# Substitutions in a nanobody modelled against alkaline shock protein 23

The target was alkaline shock protein 23 from an Erysipelotrichia bacterium, or possibly one domain of it. The site spanned a strand surface, a short acidic helical stretch and adjoining loops.

Target sequence: METKSKTKTKPITSNEKKSDKPLTIKPVTIKELIAAIGKIALSCYGVTKLQSKHLYELNKKNMNLDDSIEVSYRPDKTYNFRVYISIAPQLKLTEVLSEVQKRIKYEIEMAYKIKIRKIDVYAQNIE

Starting nanobody (VHH): EVQLVESGGGLVQPGGSLRLSCAASGGDFGLGSMGWFRQAPGKEREFVAAIKPSDGKTAYADSVKGRFTISADNSKNTAYLQMNSLKPEDTAVYYCAKARSPNTLDWGQGTLVTVSS

Computed backbone of the complex, before any changes:
Amino acid sequence: METKSKTKTKPITSNEKKSDKPLTIKPVTIKELIAAIGKIALSCYGVTKLQSKHLYELNKKNMNLDDSIEVSYRPDKTYNFRVYISIAPQLKLTEVLSEVQKRIKYEIEMAYKIKIRKIDVYAQNIE
Amino acid sequence: EVQLVESGGGLVQPGGSLRLSCAASGGDFGLGSMGWFRQAPGKEREFVAAIKPSDGKTAYADSVKGRFTISADNSKNTAYLQMNSLKPEDTAVYYCAKARSPNTLDWGQGTLVTVSS
Repeated sequence: METKSKTKTKPITSNEKKSDKPLTIKPVTIKELIAAIGKIALSCYGVTKLQSKHLYELNKKNMNLDDSIEVSYRPDKTYNFRVYISIAPQLKLTEVLSEVQKRIKYEIEMAYKIKIRKIDVYAQNIE
Repeated sequence: EVQLVESGGGLVQPGGSLRLSCAASGGDFGLGSMGWFRQAPGKEREFVAAIKPSDGKTAYADSVKGRFTISADNSKNTAYLQMNSLKPEDTAVYYCAKARSPNTLDWGQGTLVTVSS
């Protein structure tokens, strides 16, 4: 005789039920974060554009915000971000990168009430 | 560093299906693109499919579009390549790859797929 009470992993149907109700306020999406991070990065002094050199951009001809910014939502409910940028010539690299990192952390945590664990900012070009 | 372990290769008849898996450990799975390349005997390695785990964006080589589907399960740090309607031309060693950083690519050891009557 075998009791299967331990196989109770019924996923609670995730969510939305509602063709007859107004949409509830939804949590921030990865796409919203990518857009916000890109906007902040492009507004920083010394950043000329978002830049990506991912090995798998075989059929892409542009580097839009979605390709230059990566967001990882971690099991501990914190976020890691990775941002690829180009920087204007004759600037101090570390100052530009640090400012981008600081502004993203401050503005995103203020706007979305999330916890950011790490922000990696890579300068891939000077132009 | 990221360590990648592929599995799921084997011998299958034309028209058949296989699912490849690539389990990643180390690093952050949600950062960096991940994908598959393949190399048939005597040929150059070629791109097959890629996914960005952070937003789910995918890309495919023209030769596999409509037949192969790449996916990722971020909770398991694993990417999958579902290969349907296999042809003898798909015979190759399939390598998983993941971009750890902009200039650093980690590779699996490869898994052999043979499509033959």

Both chains are numbered sequentially, without an antibody numbering scheme, and all substitutions were in the binder. Every structure and effect on binding reported here came from computation, not experiment.

## Round 1: S33Y, R100E and P102W

Binder Ser33 in CDR1 grazed target His54. In CDR3, Arg100 made a backbone hydrogen bond to target Arg82, and Pro102 rested on target Tyr84 and Tyr122. Replacing all three sent computed binding down sharply, and the starting design was retained. No reliable pose emerged. Two bulky rings and a charge reversal may have disrupted the fit, but their effects could not be separated.

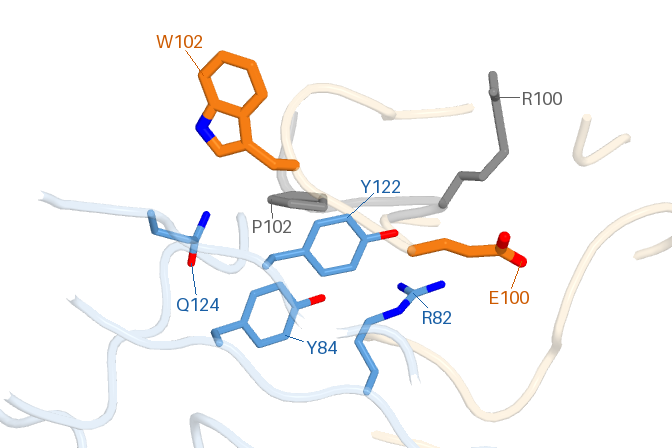
P102W and R100E overlaid on the earlier pose near target Arg82, Tyr84 and Tyr122, with old side chains gray, new ones orange and target residues blue. Only one of the repeated predictions is pictured each time, with dashes for its possible hydrogen bonds; the text goes by what most predictions agree on, which may be fewer bonds.

## Round 2: D55N

Asp55 in CDR2 only brushed target Ile34. With asparagine there, predicted affinity was higher, and this became the best design so far. Asn55 hydrogen-bonded to target Asp67, while binder Lys52 exchanged its salt bridge with Asp67 for a hydrogen bond to that residue's backbone. A neutral amide probably suited this acidic patch because it can donate hydrogen bonds without repelling carboxylates.

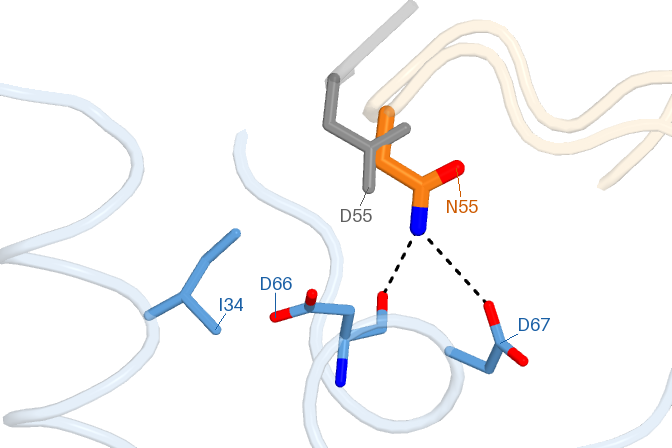
D55N with target Ile34, Asp66 and Asp67.

## Round 3: K57R

Lys57 in CDR2 lay against target Asp67 and formed a salt bridge with it. The arginine variant ranked about the same and was not adopted. Arg57 reproduced both interactions, suggesting that either positive side chain served in this setting.

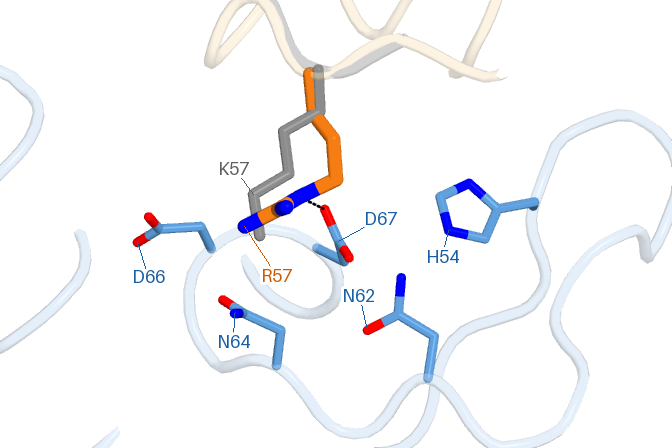
K57R with target Asn64, Asp66 and Asp67.

## Round 4: G30H, K57R and K98R

Gly30 in CDR1 lightly touched target Glu70 and Ser72, Lys57 paired with target Asp67, and Lys98 in CDR3 had no lasting target contact. The variant came out far behind in the prediction and was dropped. Its placement was uncertain. Since K57R alone had been neutral, His30, Arg98 or the combination was the likelier cause.

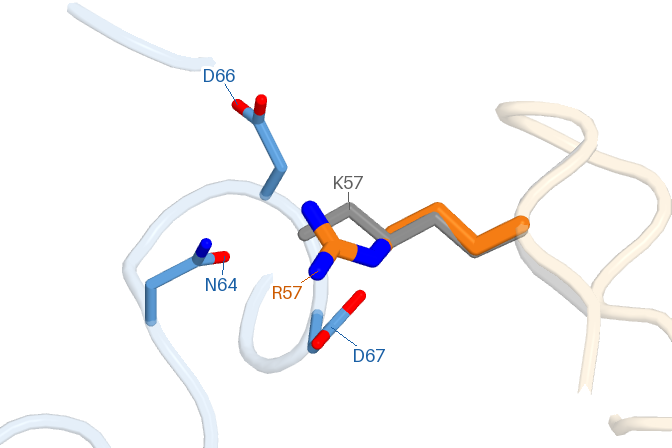
K57R overlaid on the earlier pose near target Asn64, Asp66 and Asp67.

## Round 5: G32E

Gly32 in CDR1 hydrogen-bonded through its backbone to target Glu70. Glutamate made predicted binding much weaker and was rejected. The complex could not be modelled with confidence. A side chain here probably crowded a close backbone approach, and an acidic one may also have repelled Glu70.

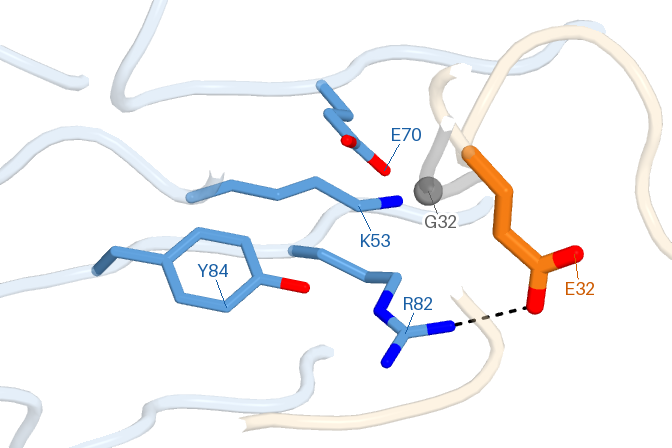
G32E with target Lys53, Glu70, Arg82 and Tyr84.

## Round 6: M34I, N55L and P102L

Met34 in CDR1 made no persistent target contact, Asn55 hydrogen-bonded to target Asp67, and Pro102 nestled against target Tyr84, Tyr122 and Gln124. This variant ranked worse than the best design so far, which stood.

Binder Ile34 likewise stayed off the target. Binder Leu55 met the target's Ile30 and Ile34 instead of bonding to Asp67, and binder Lys52 lost its hydrogen bond to the Asp67 backbone. Leu102 merely skimmed target Lys53 and Glu57. The new hydrophobic contacts apparently did not offset the losses in both loops.

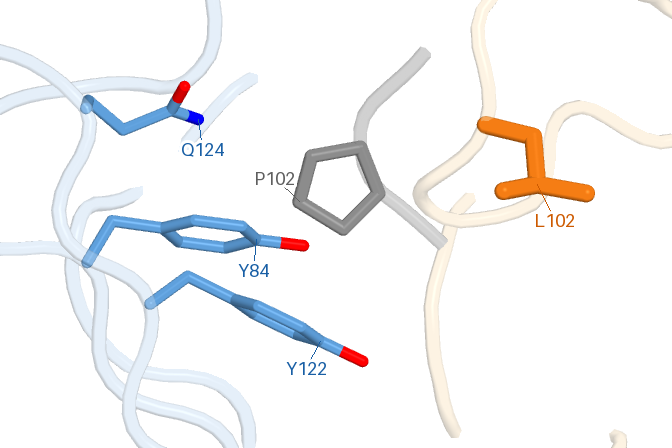
P102L with target Tyr84, Tyr122 and Gln124.

## Round 7: S33W, K52N and S101M

Ser33 sat against target Leu55, and Ser101 in CDR3 grazed target Arg82 and Tyr122. Lys52 in CDR2 bonded to the backbone of target Asp67 and formed a salt bridge with target Glu70. Predicted affinity was far lower, so none of the substitutions was kept. No dependable pose was found. Lost charge pairing and added bulk were both plausible causes.

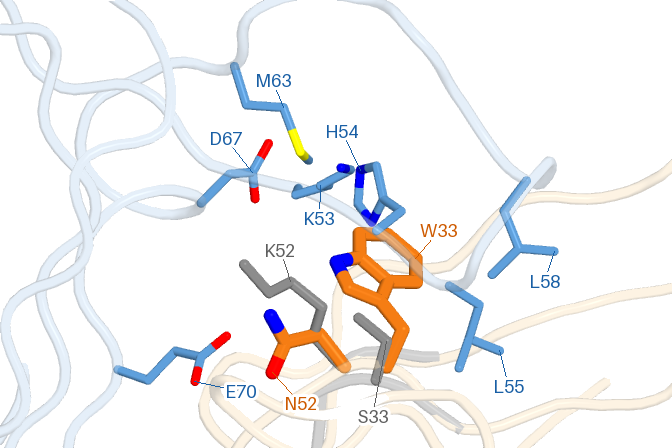
K52N and S33W overlaid on the earlier pose near target Leu55, Asp67 and Glu70.

## Round 8: P102N

Pro102 contacted target Tyr84, Tyr122 and Gln124. Computed binding went down with asparagine, and proline was retained. Asn102 held no stable target contact, and although binder Ser101 gained a hydrogen bond to Tyr122, binder Arg100 lost its backbone bond to target Arg82. Proline's compact ring probably both fitted the tyrosines and held CDR3 in shape, which would also explain leucine's departure from this patch in round 6.

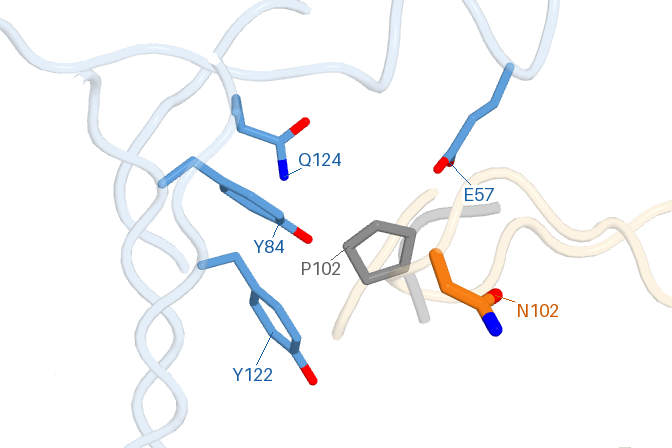
P102N with target Tyr84, Tyr122 and Gln124.

## Round 9: G30I, G35A and I51L

Gly30 had marginal contact with target Glu70 and Ser72, whereas Gly35 in CDR1 and Ile51 in CDR2 had no sustained contact. The variant came out ahead in the prediction, and all three substitutions joined D55N in the best design so far.

Binder Ile30 settled against target Ser72 and Ala35 against target Leu58, while Leu51 stayed clear of the target. Filling space beside two glycines, and perhaps stiffening CDR1, may have helped, but no substitution could be credited individually.

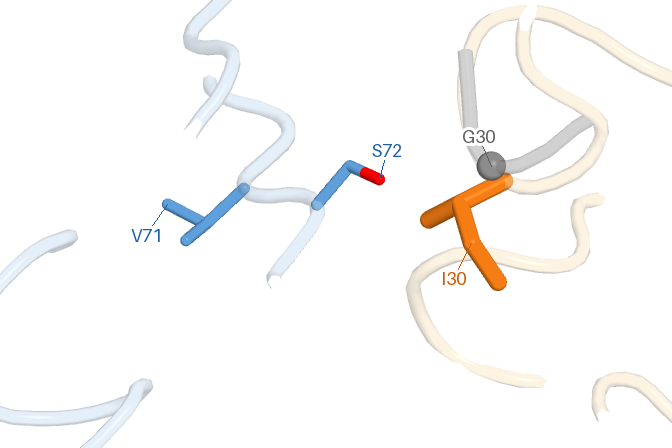
G30I with target Val71 and Ser72.

## Round 10: S33L, S101F and N103W

Ser33 leaned on target Leu55 and Ser101 on target Tyr122, while Asn103 in CDR3 brushed target Tyr56. Predicted binding was much weaker, and the variant was discarded. It had no credible pose. Although the target neighbors offered hydrophobic surface, there may have been too little room for three larger side chains together.

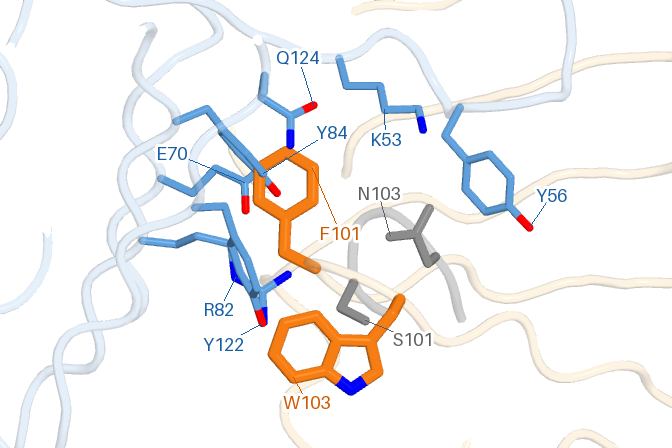
N103W and S101F overlaid on the earlier pose near target Tyr56, Tyr84 and Tyr122.

## Round 11: S54K

Ser54 in CDR2 lay against target Glu70. The lysine variant ranked far worse, so serine stayed. The prediction gave no trustworthy arrangement of the chains. Lysine could in principle pair with glutamate, but its length probably did not fit this close contact.

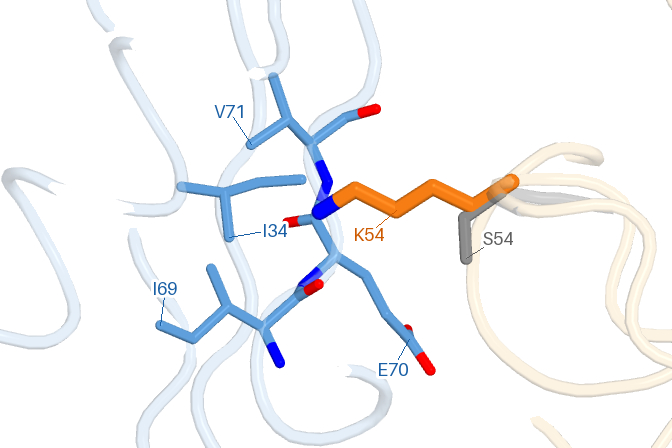
S54K overlaid on the earlier pose near target Ile69, Glu70 and Val71.

## Round 12: K57R

In the background carrying the round 9 substitutions, Lys57 met target Asp67 only through a salt bridge. Computed binding went up with arginine, which was carried into the best design so far.

Arg57 kept the salt bridge and also lay against Asp67. The pose shifted: binder Asn55 gained contact with target Asp66, including hydrogen bonds to its side chain and backbone, while framework Phe37 left target Leu58. Arginine's broad guanidinium group may have seated CDR2 more closely on the acidic patch. Given round 3, the benefit appeared to depend on the surrounding sequence.

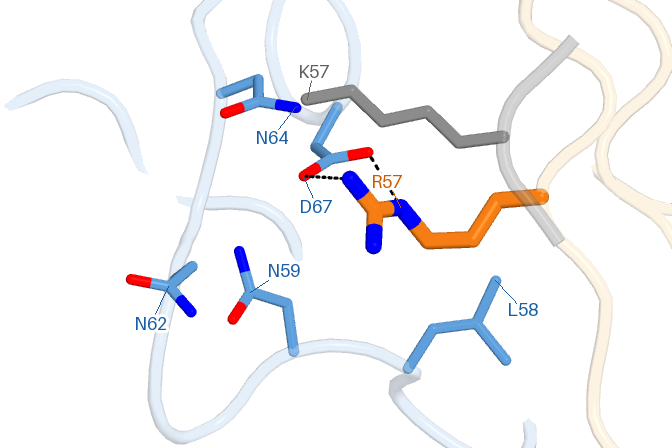
K57R with target Asn62, Asn64 and Asp67.

## Round 13: L31D

Leu31 in CDR1 lay across target Glu70, Ser72 and Arg82. Aspartate left predicted affinity far lower and was not kept. No convincing pose remained. Leucine's shape probably mattered for covering this strand surface, and any attraction of aspartate to Arg82 may have been countered by Glu70.

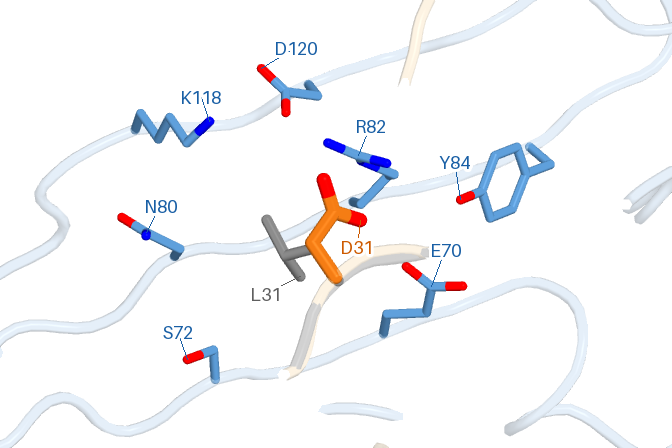
L31D overlaid on the earlier pose near target Glu70, Ser72 and Arg82.

## Round 14: D28N, G32F and S101D

Asp28 in CDR1 hydrogen-bonded to target Ser72 and Asn80 and formed a salt bridge with target Arg74. Gly32 made its backbone bond to target Glu70, and Ser101 touched target Tyr122. The variant fell far behind in the prediction and was set aside. Its pose was unresolved. Crowding at position 32 would agree with round 5, though the missing Asp28 charge or the new Asp101 could also have contributed.

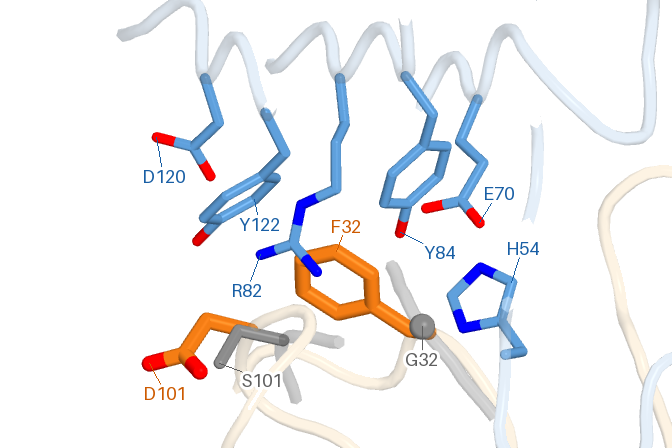
G32F and S101D overlaid on the earlier pose near target Glu70, Arg82 and Tyr122.

## Round 15: L31I, S33R and L105F

Leu31 covered target Glu70, Ser72 and Arg82, Ser33 grazed target His54, and Leu105 in CDR3 rested on target Leu55. Computed binding went down steeply, leaving the best design so far unchanged. The binder could not be placed reliably. Altered branching at position 31 or greater bulk at 33 or 105 may have spoiled the fit.

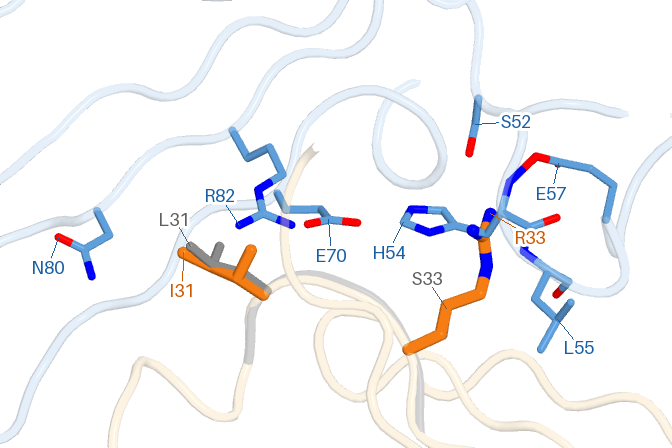
L31I and S33R overlaid on the earlier pose near target His54, Glu70 and Arg82.

## Round 16: N55K, R57Y and P102S

Asn55 hydrogen-bonded to target Asp66 and Asp67, Arg57 paired with Asp67, and Pro102 sat on target Tyr84, Tyr122 and Gln124. Predicted binding was far weaker, and the substitutions were rejected. No well-defined complex emerged, plausibly because the CDR2 and CDR3 contacts were disturbed at once.

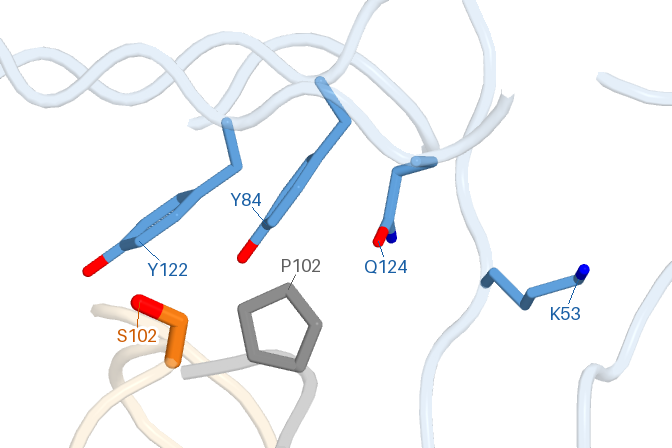
P102S overlaid on the earlier pose near target Tyr84, Tyr122 and Gln124.

## Round 17: S54Y

Ser54 still abutted target Glu70. With tyrosine the design ranked far worse, and serine was retained. Tyr54 kept the Glu70 contact and hydrogen-bonded to target His54, and binder Arg57 gained a salt bridge with target Asp66. However, binder Lys52 no longer lay against target Asp67, and Asn55 lost its hydrogen bond to the Asp66 side chain. These exchanges did not explain the size of the drop, but together with S54K the result suggested that a large side chain unsettled CDR2.

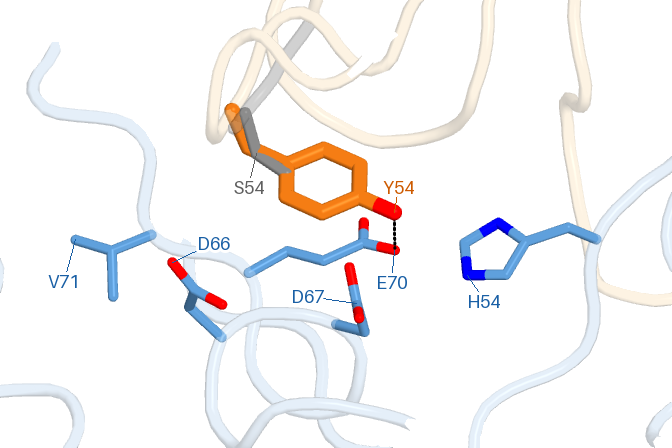
S54Y with target His54, Asp66, Asp67 and Glu70.

## The final design

The best design overall came from round 12 and carried G30I, G35A, I51L, D55N and K57R. It ranked far better than the start, and its interface was predicted with confidence.

Final sequence: EVQLVESGGGLVQPGGSLRLSCAASGGDFILGSMAWFRQAPGKEREFVAALKPSNGRTAYADSVKGRFTISADNSKNTAYLQMNSLKPEDTAVYYCAKARSPNTLDWGQGTLVTVSS

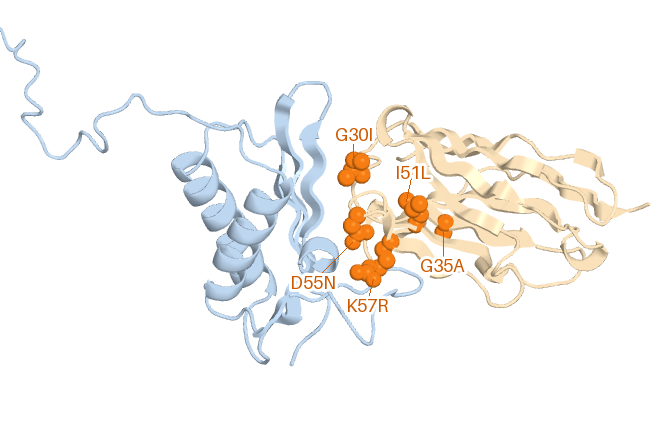
The whole final complex, with the target pale blue, the binder pale orange and side chains differing from the start as orange spheres.

## What the predictions favored against this target

On the target's strands, the predictions favored hydrophobic cover from binder Leu31 and a side-chain-free Gly32 bonding to target Glu70. Binder Asp28 supplied an acidic partner for target Arg74, though it was never tested alone. Binder Ile30 added contact with target Ser72, but its benefit was seen only together with Ala35 and Leu51.

Around target Asp66, Asp67 and Glu70, the preferred CDR2 offered positive charges at Lys52 and Arg57, a neutral hydrogen-bond donor at Asn55 and a small side chain at Ser54. Arginine's advantage over lysine at position 57 depended on the background.

In CDR3, the predictions favored Pro102 against target Tyr84, Tyr122 and Gln124, flanked by Ser101 on Tyr122 and the Arg100 backbone bond to target Arg82. Binder Leu105 on target Leu55, and framework Phe37 and Phe47 on target Tyr56, completed the modelled interface.

The clearest things to avoid were acidic residues at binder positions 31, 32 and 55, large side chains at 54, and loss of Pro102. Every variant that enlarged binder Ser33 also ranked far worse, but each carried other substitutions, so that warning was less certain.